# Side-chain changes in a minibinder against NusG

A histidine on a β-strand, the only one at a site rich in glycine and nonpolar residues, marks the surface considered here. It belongs to the transcription termination/antitermination protein NusG from the Terrabacteria group, the target of a 93-residue helical minibinder. All structures, and all judgements of whether a change strengthens, weakens or maintains binding, come from computation rather than measurement.

Target sequence: MEGQRHWYVIHTYSGYENKVKLNLESKVHSLGMEDMIFQVLVPMQDELETKDDQQKVVSRKVFPGYVLIEMIVDDRTWYAVRNTPGVTGFVGTGTKPIPLSPREVARILGKQSTGKKEASVEAPIRMKCPVELDQTVRIKAPGFNDMVGTVAEISDEQQKVKVMIEMFGRVTPVEVNFSQVEAIE

Starting binder sequence: SREEEYRREMRRLVRKYRREFAEAKTLEELRRKAKEFEKELERIFEKYLGMVPDELSAALNQPFKSIEDLRRYLKFMLWLLKSRIPQYMPYIQ

A model of the two together, with the target as the first chain:
Amino acid sequence: MEGQRHWYVIHTYSGYENKVKLNLESKVHSLGMEDMIFQVLVPMQDELETKDDQQKVVSRKVFPGYVLIEMIVDDRTWYAVRNTPGVTGFVGTGTKPIPLSPREVARILGKQSTGKKEASVEAPIRMKCPVELDQTVRIKAPGFNDMVGTVAEISDEQQKVKVMIEMFGRVTPVEVNFSQVEAIE
Amino acid sequence: SREEEYRREMRRLVRKYRREFAEAKTLEELRRKAKEFEKELERIFEKYLGMVPDELSAALNQPFKSIEDLRRYLKFMLWLLKSRIPQYMPYIQ
């Protein structure tokens, strides 16, 4: 807290997460707090959903009712965040926010589906991606074994690959782990 | 020590409610279990920290419209509580 930059979790009303993000970002700009409040995140995860025998990737909030903020906490920034509409409070001991540990940050941010690479404060051993964008690949995952598709997106942060496959006459994205995909020529 | 007691009680609470929240089949049932959880959590916080965060009640009693959203909300809270046991130690009275 004492001038150090940390990640924090805030409670929000469910459904207000994106509005809180936008309102906070606007407030940071209008109050000139860009050197104190750095990022506001609503963690999302792409999930495969089966509906009417069709598999579809949908983006869902990993933590409904929560927003993550990278910030330096002092009385001004605390008050600005706490008074943003839709914020019910910081996760902590009431009046003192407890920052996320590096391990917590790595776990939470590793679930994010933005495709944007984020620097982790924890340096875990990561599997090297076995495939490249636009490469033809074979899937080795339950329900999709031996299906062939084209790589549309790679998330090193999540250790996942989005592969476009043809299913039932449709091109469908399927998200698999690095271990569940291999290159074909 | 009081830190060890806090750890044991918090770990027991988290284990109990991981099961209870997973077993709930309706939104009404899950809300009821969340209220029971809130009471037990507040007892632990008051006993060991000497206070209960004001925002906790508002956060847990908000009108979630989906059992899936409420379950995810509670699951993350349980994960945080267990993960943050060491971070609460300096505040144990």

Each round changes two binder residues in the reference, meaning the best design so far, which at first is the starting binder.

## Round 1: Y73T and S83G

Both positions lie on binder helix 4. Tyr73 hydrogen-bonds to target His11, rests against Gly65 and Tyr66, and bonds to Tyr66 through its backbone, while Ser83 hydrogen-bonds to target Glu104. Predicted affinity falls sharply, and the variant cannot be placed reliably on NusG. Threonine is probably too short to replace the ring, and glycine may loosen the helix, but their effects cannot be separated.

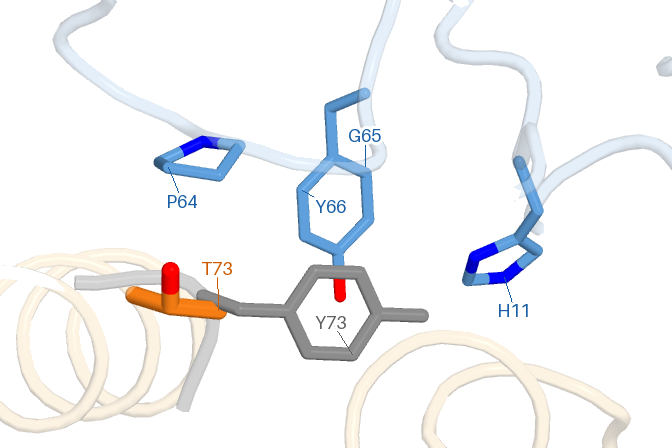
Y73T is shown with the old side chain in gray, the new one in orange, and target His11, Pro64, Gly65 and Tyr66 in blue. Here and below, any dashes link polar atoms that lie close in one sampled model; a bond that most other predictions lack is treated as absent in the text.

## Round 2: E55D and R84M

Glu55 on binder helix 3 touches target Gly89. Arg84 on helix 4 lies against target Ile98 and hydrogen-bonds to the backbone of Ile98 and Pro99. The modelled interface improves, and both changes enter the reference.

Asp55 touches target Thr88 as well as Gly89, and Met84 gives up the hydrogen bonds to lie against target Val91 and Ile98. Elsewhere, binder Phe64 meets target Pro64, Leu80 meets target Val9, and Gln87 bonds to target Glu104, although Arg72 loses its bond to the target Lys61 backbone. A flexible nonpolar chain plausibly suits the valine and isoleucine better than a charged one, though Asp55 may share the credit.

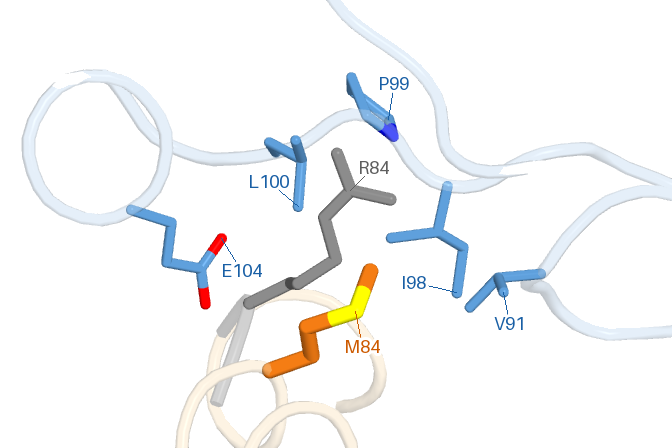
R84M is shown beside target Val91, Ile98 and Pro99.

## Round 3: F45Y and Y73K

Phe45 on binder helix 2 has no lasting contact with NusG, whereas Tyr73 engages target His11, Gly65 and Tyr66. The modelled interface deteriorates severely, leaving no dependable binding geometry. Lysine offers neither a flat ring nor a hydroxyl, which is a likely cause, but Tyr45 could also disturb the binder's fold.

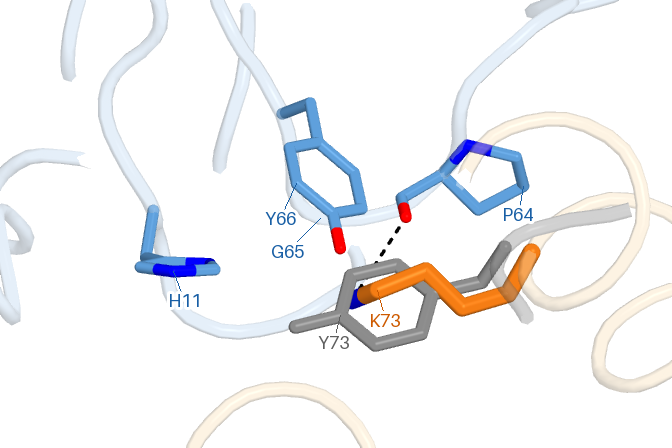
Y73K is shown among target His11, Pro64, Gly65 and Tyr66.

## Round 4: V52D and Q87K

The binder's loop residue Val52 has no regular partner on NusG, while Gln87 on helix 4 touches target Ile98 and hydrogen-bonds to Glu104. A large fall in predicted affinity follows.

Lys87 keeps target Ile98, bonds to the Pro99 backbone and forms a salt bridge with Glu104. However, the binder shifts, separating Pro53 from target Thr93 and Gly94, and Asp55 from target Gly89. A charge at position 52 may unsettle the loop at a cost the salt bridge cannot repay.

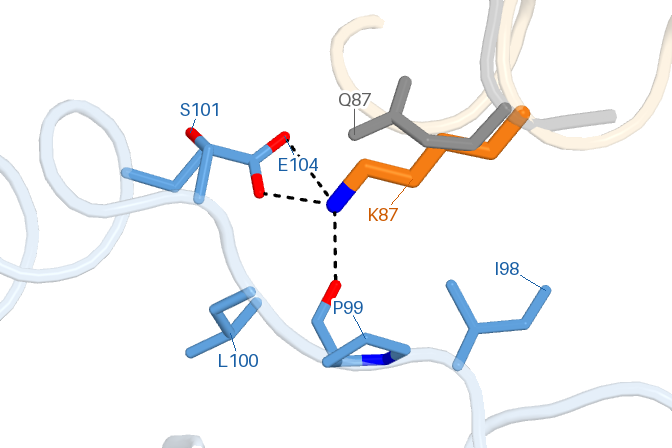
Q87K is shown near target Ile98, Pro99 and Glu104, with the old binder superposed on the new pose.

## Round 5: W79N and S83N

On binder helix 4, Trp79 covers target Glu104, Arg107 and Ile108, and Ser83 touches and bonds to Glu104. With asparagine at both positions, predicted affinity falls steeply. Asn83 retains the hydrogen bond and Asp55 gains one to the target Phe90 backbone, but Asn79 makes no persistent contact. Losing the indole's broad cover of the target helix is the likeliest explanation.

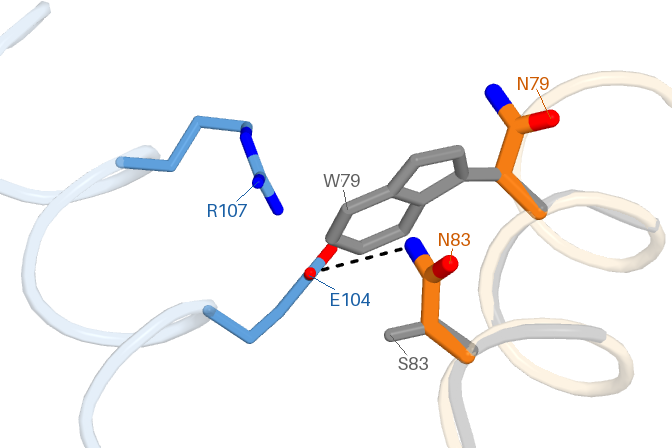
W79N and S83N are shown facing target Glu104 and Arg107, with the old binder overlaid on the new pose.

## Round 6: D55S and L80N

Binder Asp55 sits against target Thr88 and Gly89, and Leu80 on helix 4 against target Val9 and Val91. The modelled interface deteriorates greatly, and no trustworthy arrangement of the complex emerges. A polar amide is probably a poor partner for two valines, although the serine may contribute too.

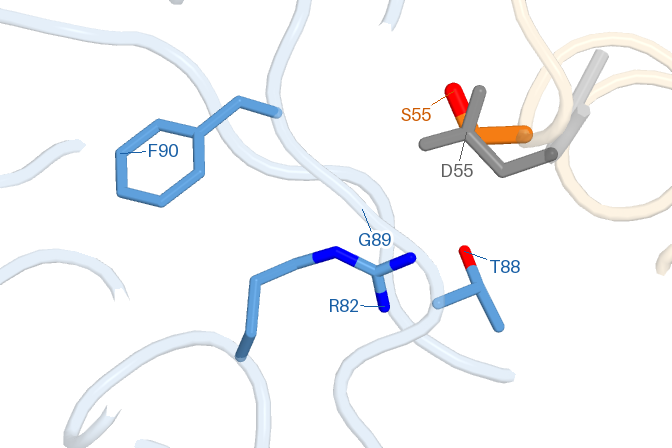
D55S is shown near target Arg82, Thr88 and Gly89, with the variant placed on the earlier design's pose.

## Round 7: D55H and W79I

Histidine replaces the binder aspartate beside target Thr88 and Gly89, and isoleucine replaces the tryptophan over target Glu104, Arg107 and Ile108. Predicted affinity falls far below that of the reference.

His55 reaches target His11, Gly89 and Val91 and bonds to the Phe90 backbone, but Ile79 only grazes target Arg107. Other contacts rearrange: binder Asp54 replaces Pro53 at target Gly94, for example, and Asp69 leaves target Pro64. The gains around position 55 apparently cannot make up for the missing tryptophan.

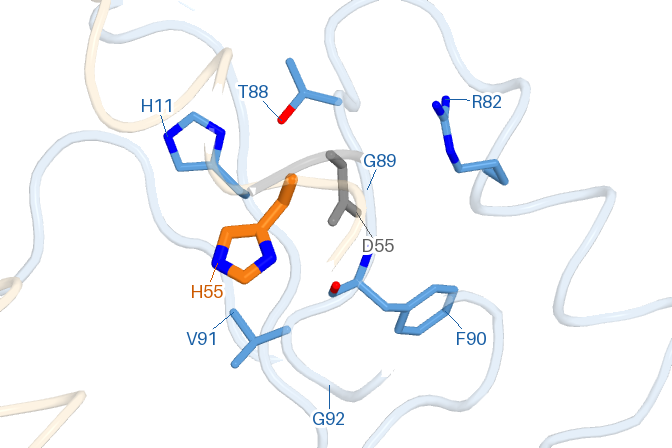
D55H is shown with target His11, Gly89, Phe90 and Val91.

## Round 8: F64Y and Y91W

Phe64, in a binder loop, touches target Ser14 and Pro64, and Tyr91 on helix 4 touches target Thr93 and Ile98. Enlarging both makes the modelled interface deteriorate badly. The binder's placement becomes uncertain, so contacts cannot show whether the added hydroxyl or the bulkier ring is responsible.

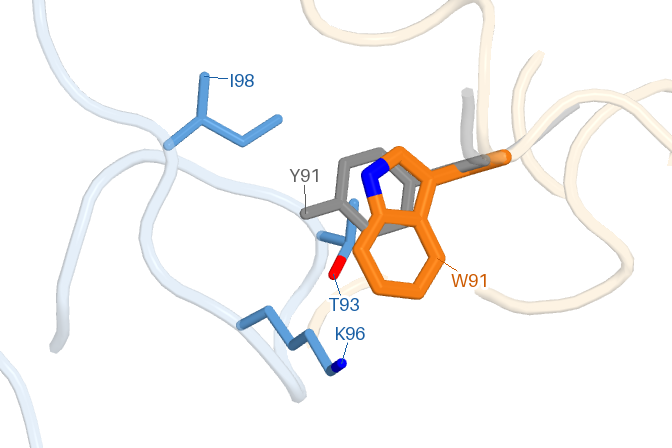
Y91W is shown near target Thr93, Lys96 and Ile98, with the variant superposed on the earlier design's pose.

## Round 9: Q62N and Y73V

The binder's loop residue Gln62 bonds to the backbone of target Thr12 and Ser14 and leans on Tyr13, while Tyr73 engages target His11, Gly65 and Tyr66. Predicted affinity falls substantially.

Asn62 preserves the glutamine's contacts. Val73 touches target Pro64 and Tyr66 but makes neither of the tyrosine's hydrogen bonds, and binder Ser83 loses its bond to target Glu104. As with threonine and lysine, the missing phenol ring seems the main cost.

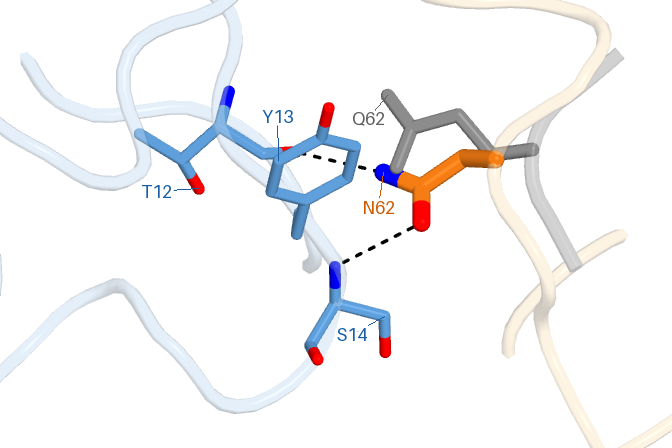
Q62N is shown beside target Thr12, Tyr13 and Ser14, with the old binder aligned to the new pose.

## Round 10: A59Y and W79N

Ala59 on binder helix 3 abuts target His11, and Trp79 spans target Glu104, Arg107 and Ile108. The result is a severe deterioration of the modelled interface, with no credible placement of the binder. Tyrosine may crowd the histidine, but W79N also accompanies a large fall in round 5 and could suffice alone.

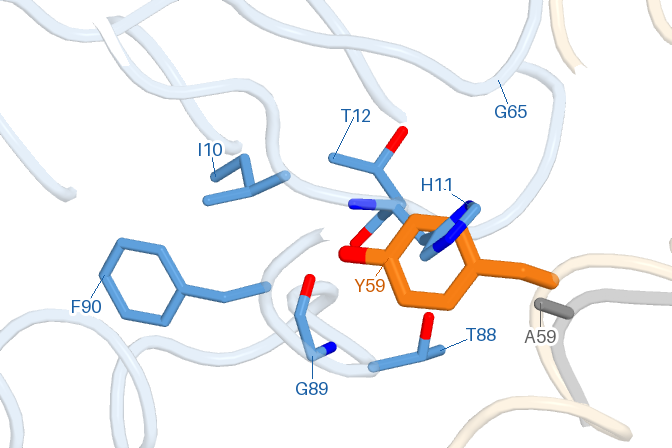
A59Y is shown near target His11, Thr88 and Gly89, with the variant overlaid on the earlier design's pose.

## Round 11: R72K and L80I

Arg72 on binder helix 4 forms a salt bridge with target Glu47 and touches Pro64, close to the like-charged Arg60. Leu80 contacts target Val9 and Val91. Predicted affinity falls heavily.

Lys72 keeps the salt bridge and the proline contact, but Ile80 reaches only target Val9, and Ser83 no longer bonds to target Glu104. A β-branched chain may fit the valine pair poorly, though these modest losses do not fully explain so large a fall.

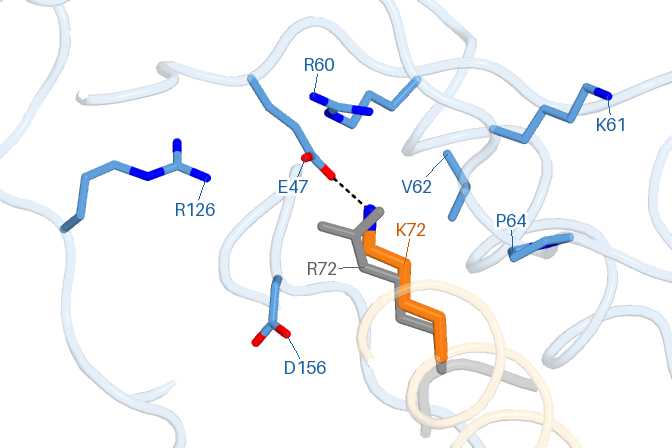
R72K is shown with target Glu47, Arg60 and Pro64.

## Round 12: K25W and M84F

Lys25 lies in a binder loop without sustained target contact, and Met84 rests on target Val91 and Ile98. The modelled interface deteriorates, though not drastically.

Trp25 finds no partner, while Phe84 adds target Leu100. The binder moves, parting Pro53 from target Thr93 and Tyr91 from target Ile98, and breaking the bond from Gln87 to target Glu104. This patch may accommodate a flexible nonpolar chain more easily than a rigid ring.

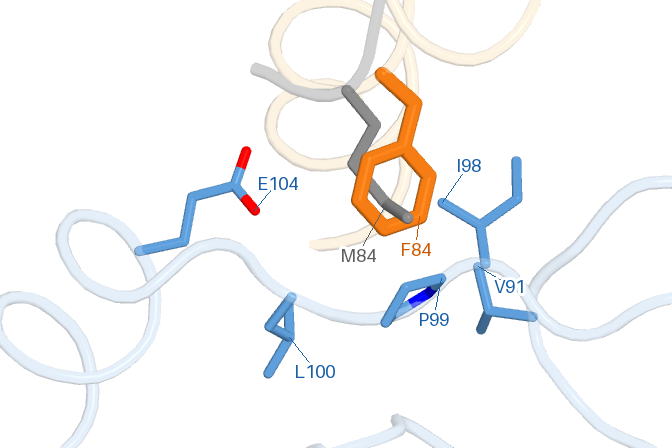
M84F is shown against target Val91, Ile98 and Leu100.

## Round 13: F76L and M77L

On binder helix 4, Phe76 nestles among target Phe63, Tyr66 and Ile108, while Met77 just brushes target His11 and Tyr66. The two leucines bring a steep fall in predicted affinity, and the binding geometry is unresolved. Leucine probably underfills the largely aromatic surroundings of position 76, although an effect at 77 cannot be excluded.

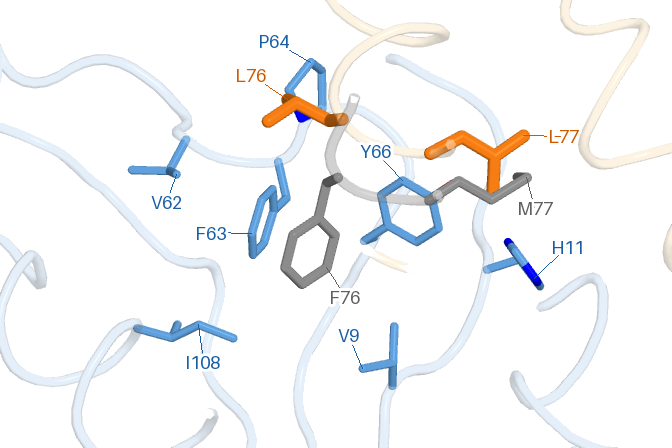
F76L and M77L are shown with target His11, Phe63, Tyr66 and Ile108.

## Round 14: M51V and F64W

Both positions are in binder loops, where Met51 makes only glancing contact with target Thr93 and Phe64 touches target Ser14 and Pro64. Predicted affinity rises, and this variant becomes the reference.

Val51 settles against target Thr93, while Trp64 keeps target Ser14 but loses Pro64. The compact valine may steady its loop, and the indole may offer a broader face, but the contacts explain the gain only partly and neither change is tested alone.

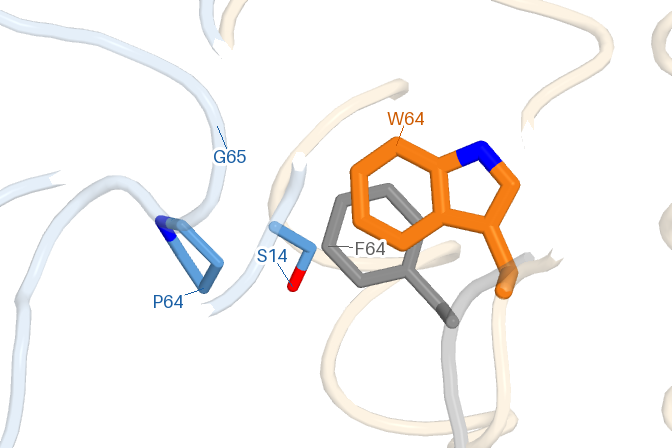
F64W is shown beside target Ser14, Pro64 and Gly65.

## Round 15: D54N and Y88R

Asp54, in a binder loop, has no consistent target partner. Tyr88 on helix 4 lies on target Gly92, Thr93 and Ile98 and bonds to the Gly92 backbone. The modelled interface deteriorates sharply.

In a shifted pose, Asn54 bonds to the backbone of target Gly92 and Gly94, Arg88 turns to target Pro99 and Glu104, and Asp55 pairs with target Arg82. Meanwhile, Met84 loses target Val91, and Gln87 loses target Ile98 and Glu104. The new polar links seem a poor exchange for the packing around the tyrosine.

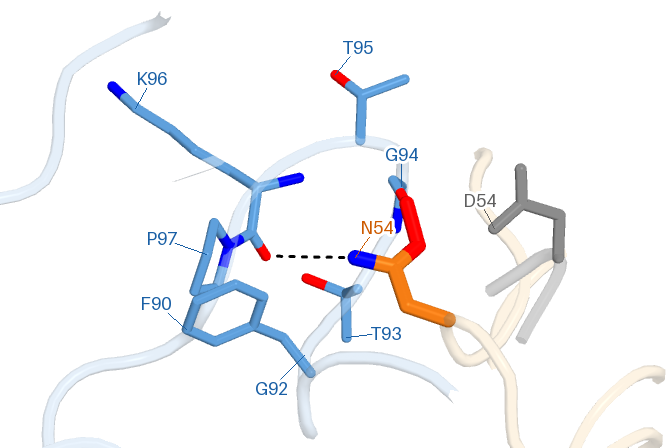
D54N is shown near target Gly92, Thr93 and Gly94, with the old binder superposed on the new pose.

## Round 16: L56E and Y73K

Leu56 on binder helix 3 makes no lasting target contact, while Tyr73 meets target His11, Gly65 and Tyr66. Predicted affinity falls by a wide margin.

Glu56 skims target His11, and Lys73 bonds to the target Gly65 backbone and touches Tyr66 without bonding to His11. Binder Asp54 gains polar links, including a salt bridge with target Arg82, but Gln62 and Tyr88 lose bonds to target Thr12 and Gly92, respectively. Removal of the tyrosine is again the probable cause, perhaps compounded by the new charge at 56.

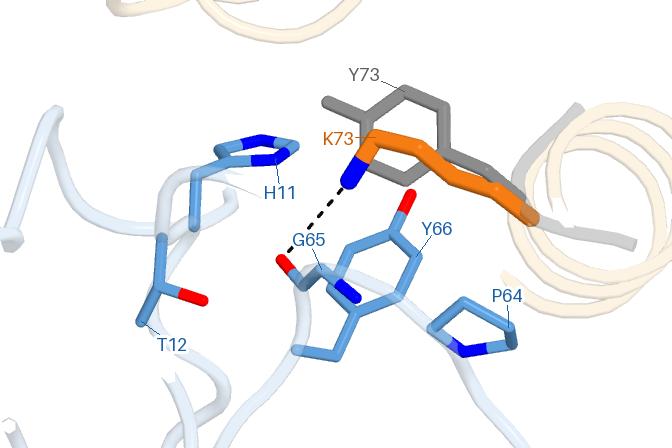
Y73K is shown with target His11, Gly65 and Tyr66.

## The resulting design

The best design is that of round 14, which carries M51V, E55D, F64W and R84M. Its complex is modelled with confidence, and its predicted affinity is far above that of the starting binder.

Final binder sequence: SREEEYRREMRRLVRKYRREFAEAKTLEELRRKAKEFEKELERIFEKYLGVVPDDLSAALNQPWKSIEDLRRYLKFMLWLLKSMIPQYMPYIQ

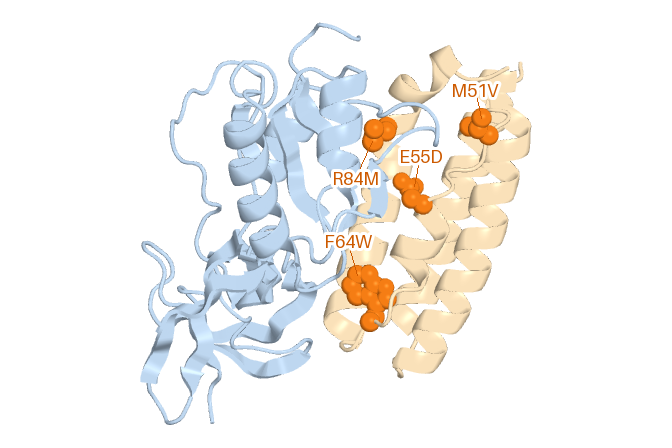
The final complex is shown with NusG in pale blue, the binder in pale orange and the side chains that differ from the start as orange spheres.

## What NusG asks of a binder

Because changes come in pairs, the preferences of single positions are inferred. The predictions favor an interface carried by large side chains on binder helix 4. The evidence is strongest for tyrosine at 73, bonding to target His11 beside Tyr66, and tryptophan at 79, covering target Glu104, Arg107 and Ile108. They also favor phenylalanine at 76 against target Phe63 and Tyr66, leucine at 80 across target Val9 and Val91, flexible methionine at 84 on target Val91 and Ile98, and tyrosine at 88 along target Gly92 and Thr93.

At the edges, the favored design has compact valine at 51, short aspartate at 55 and tryptophan at 64. It retains polar links from Gln62 to the target backbone, from Arg72 to target Glu47, and from Ser83 and Gln87 to target Glu104. The predictions argue against shrinking the central aromatics, placing polar or β-branched residues at 80, and adding salt bridges or hydrogen bonds at the expense of existing packing.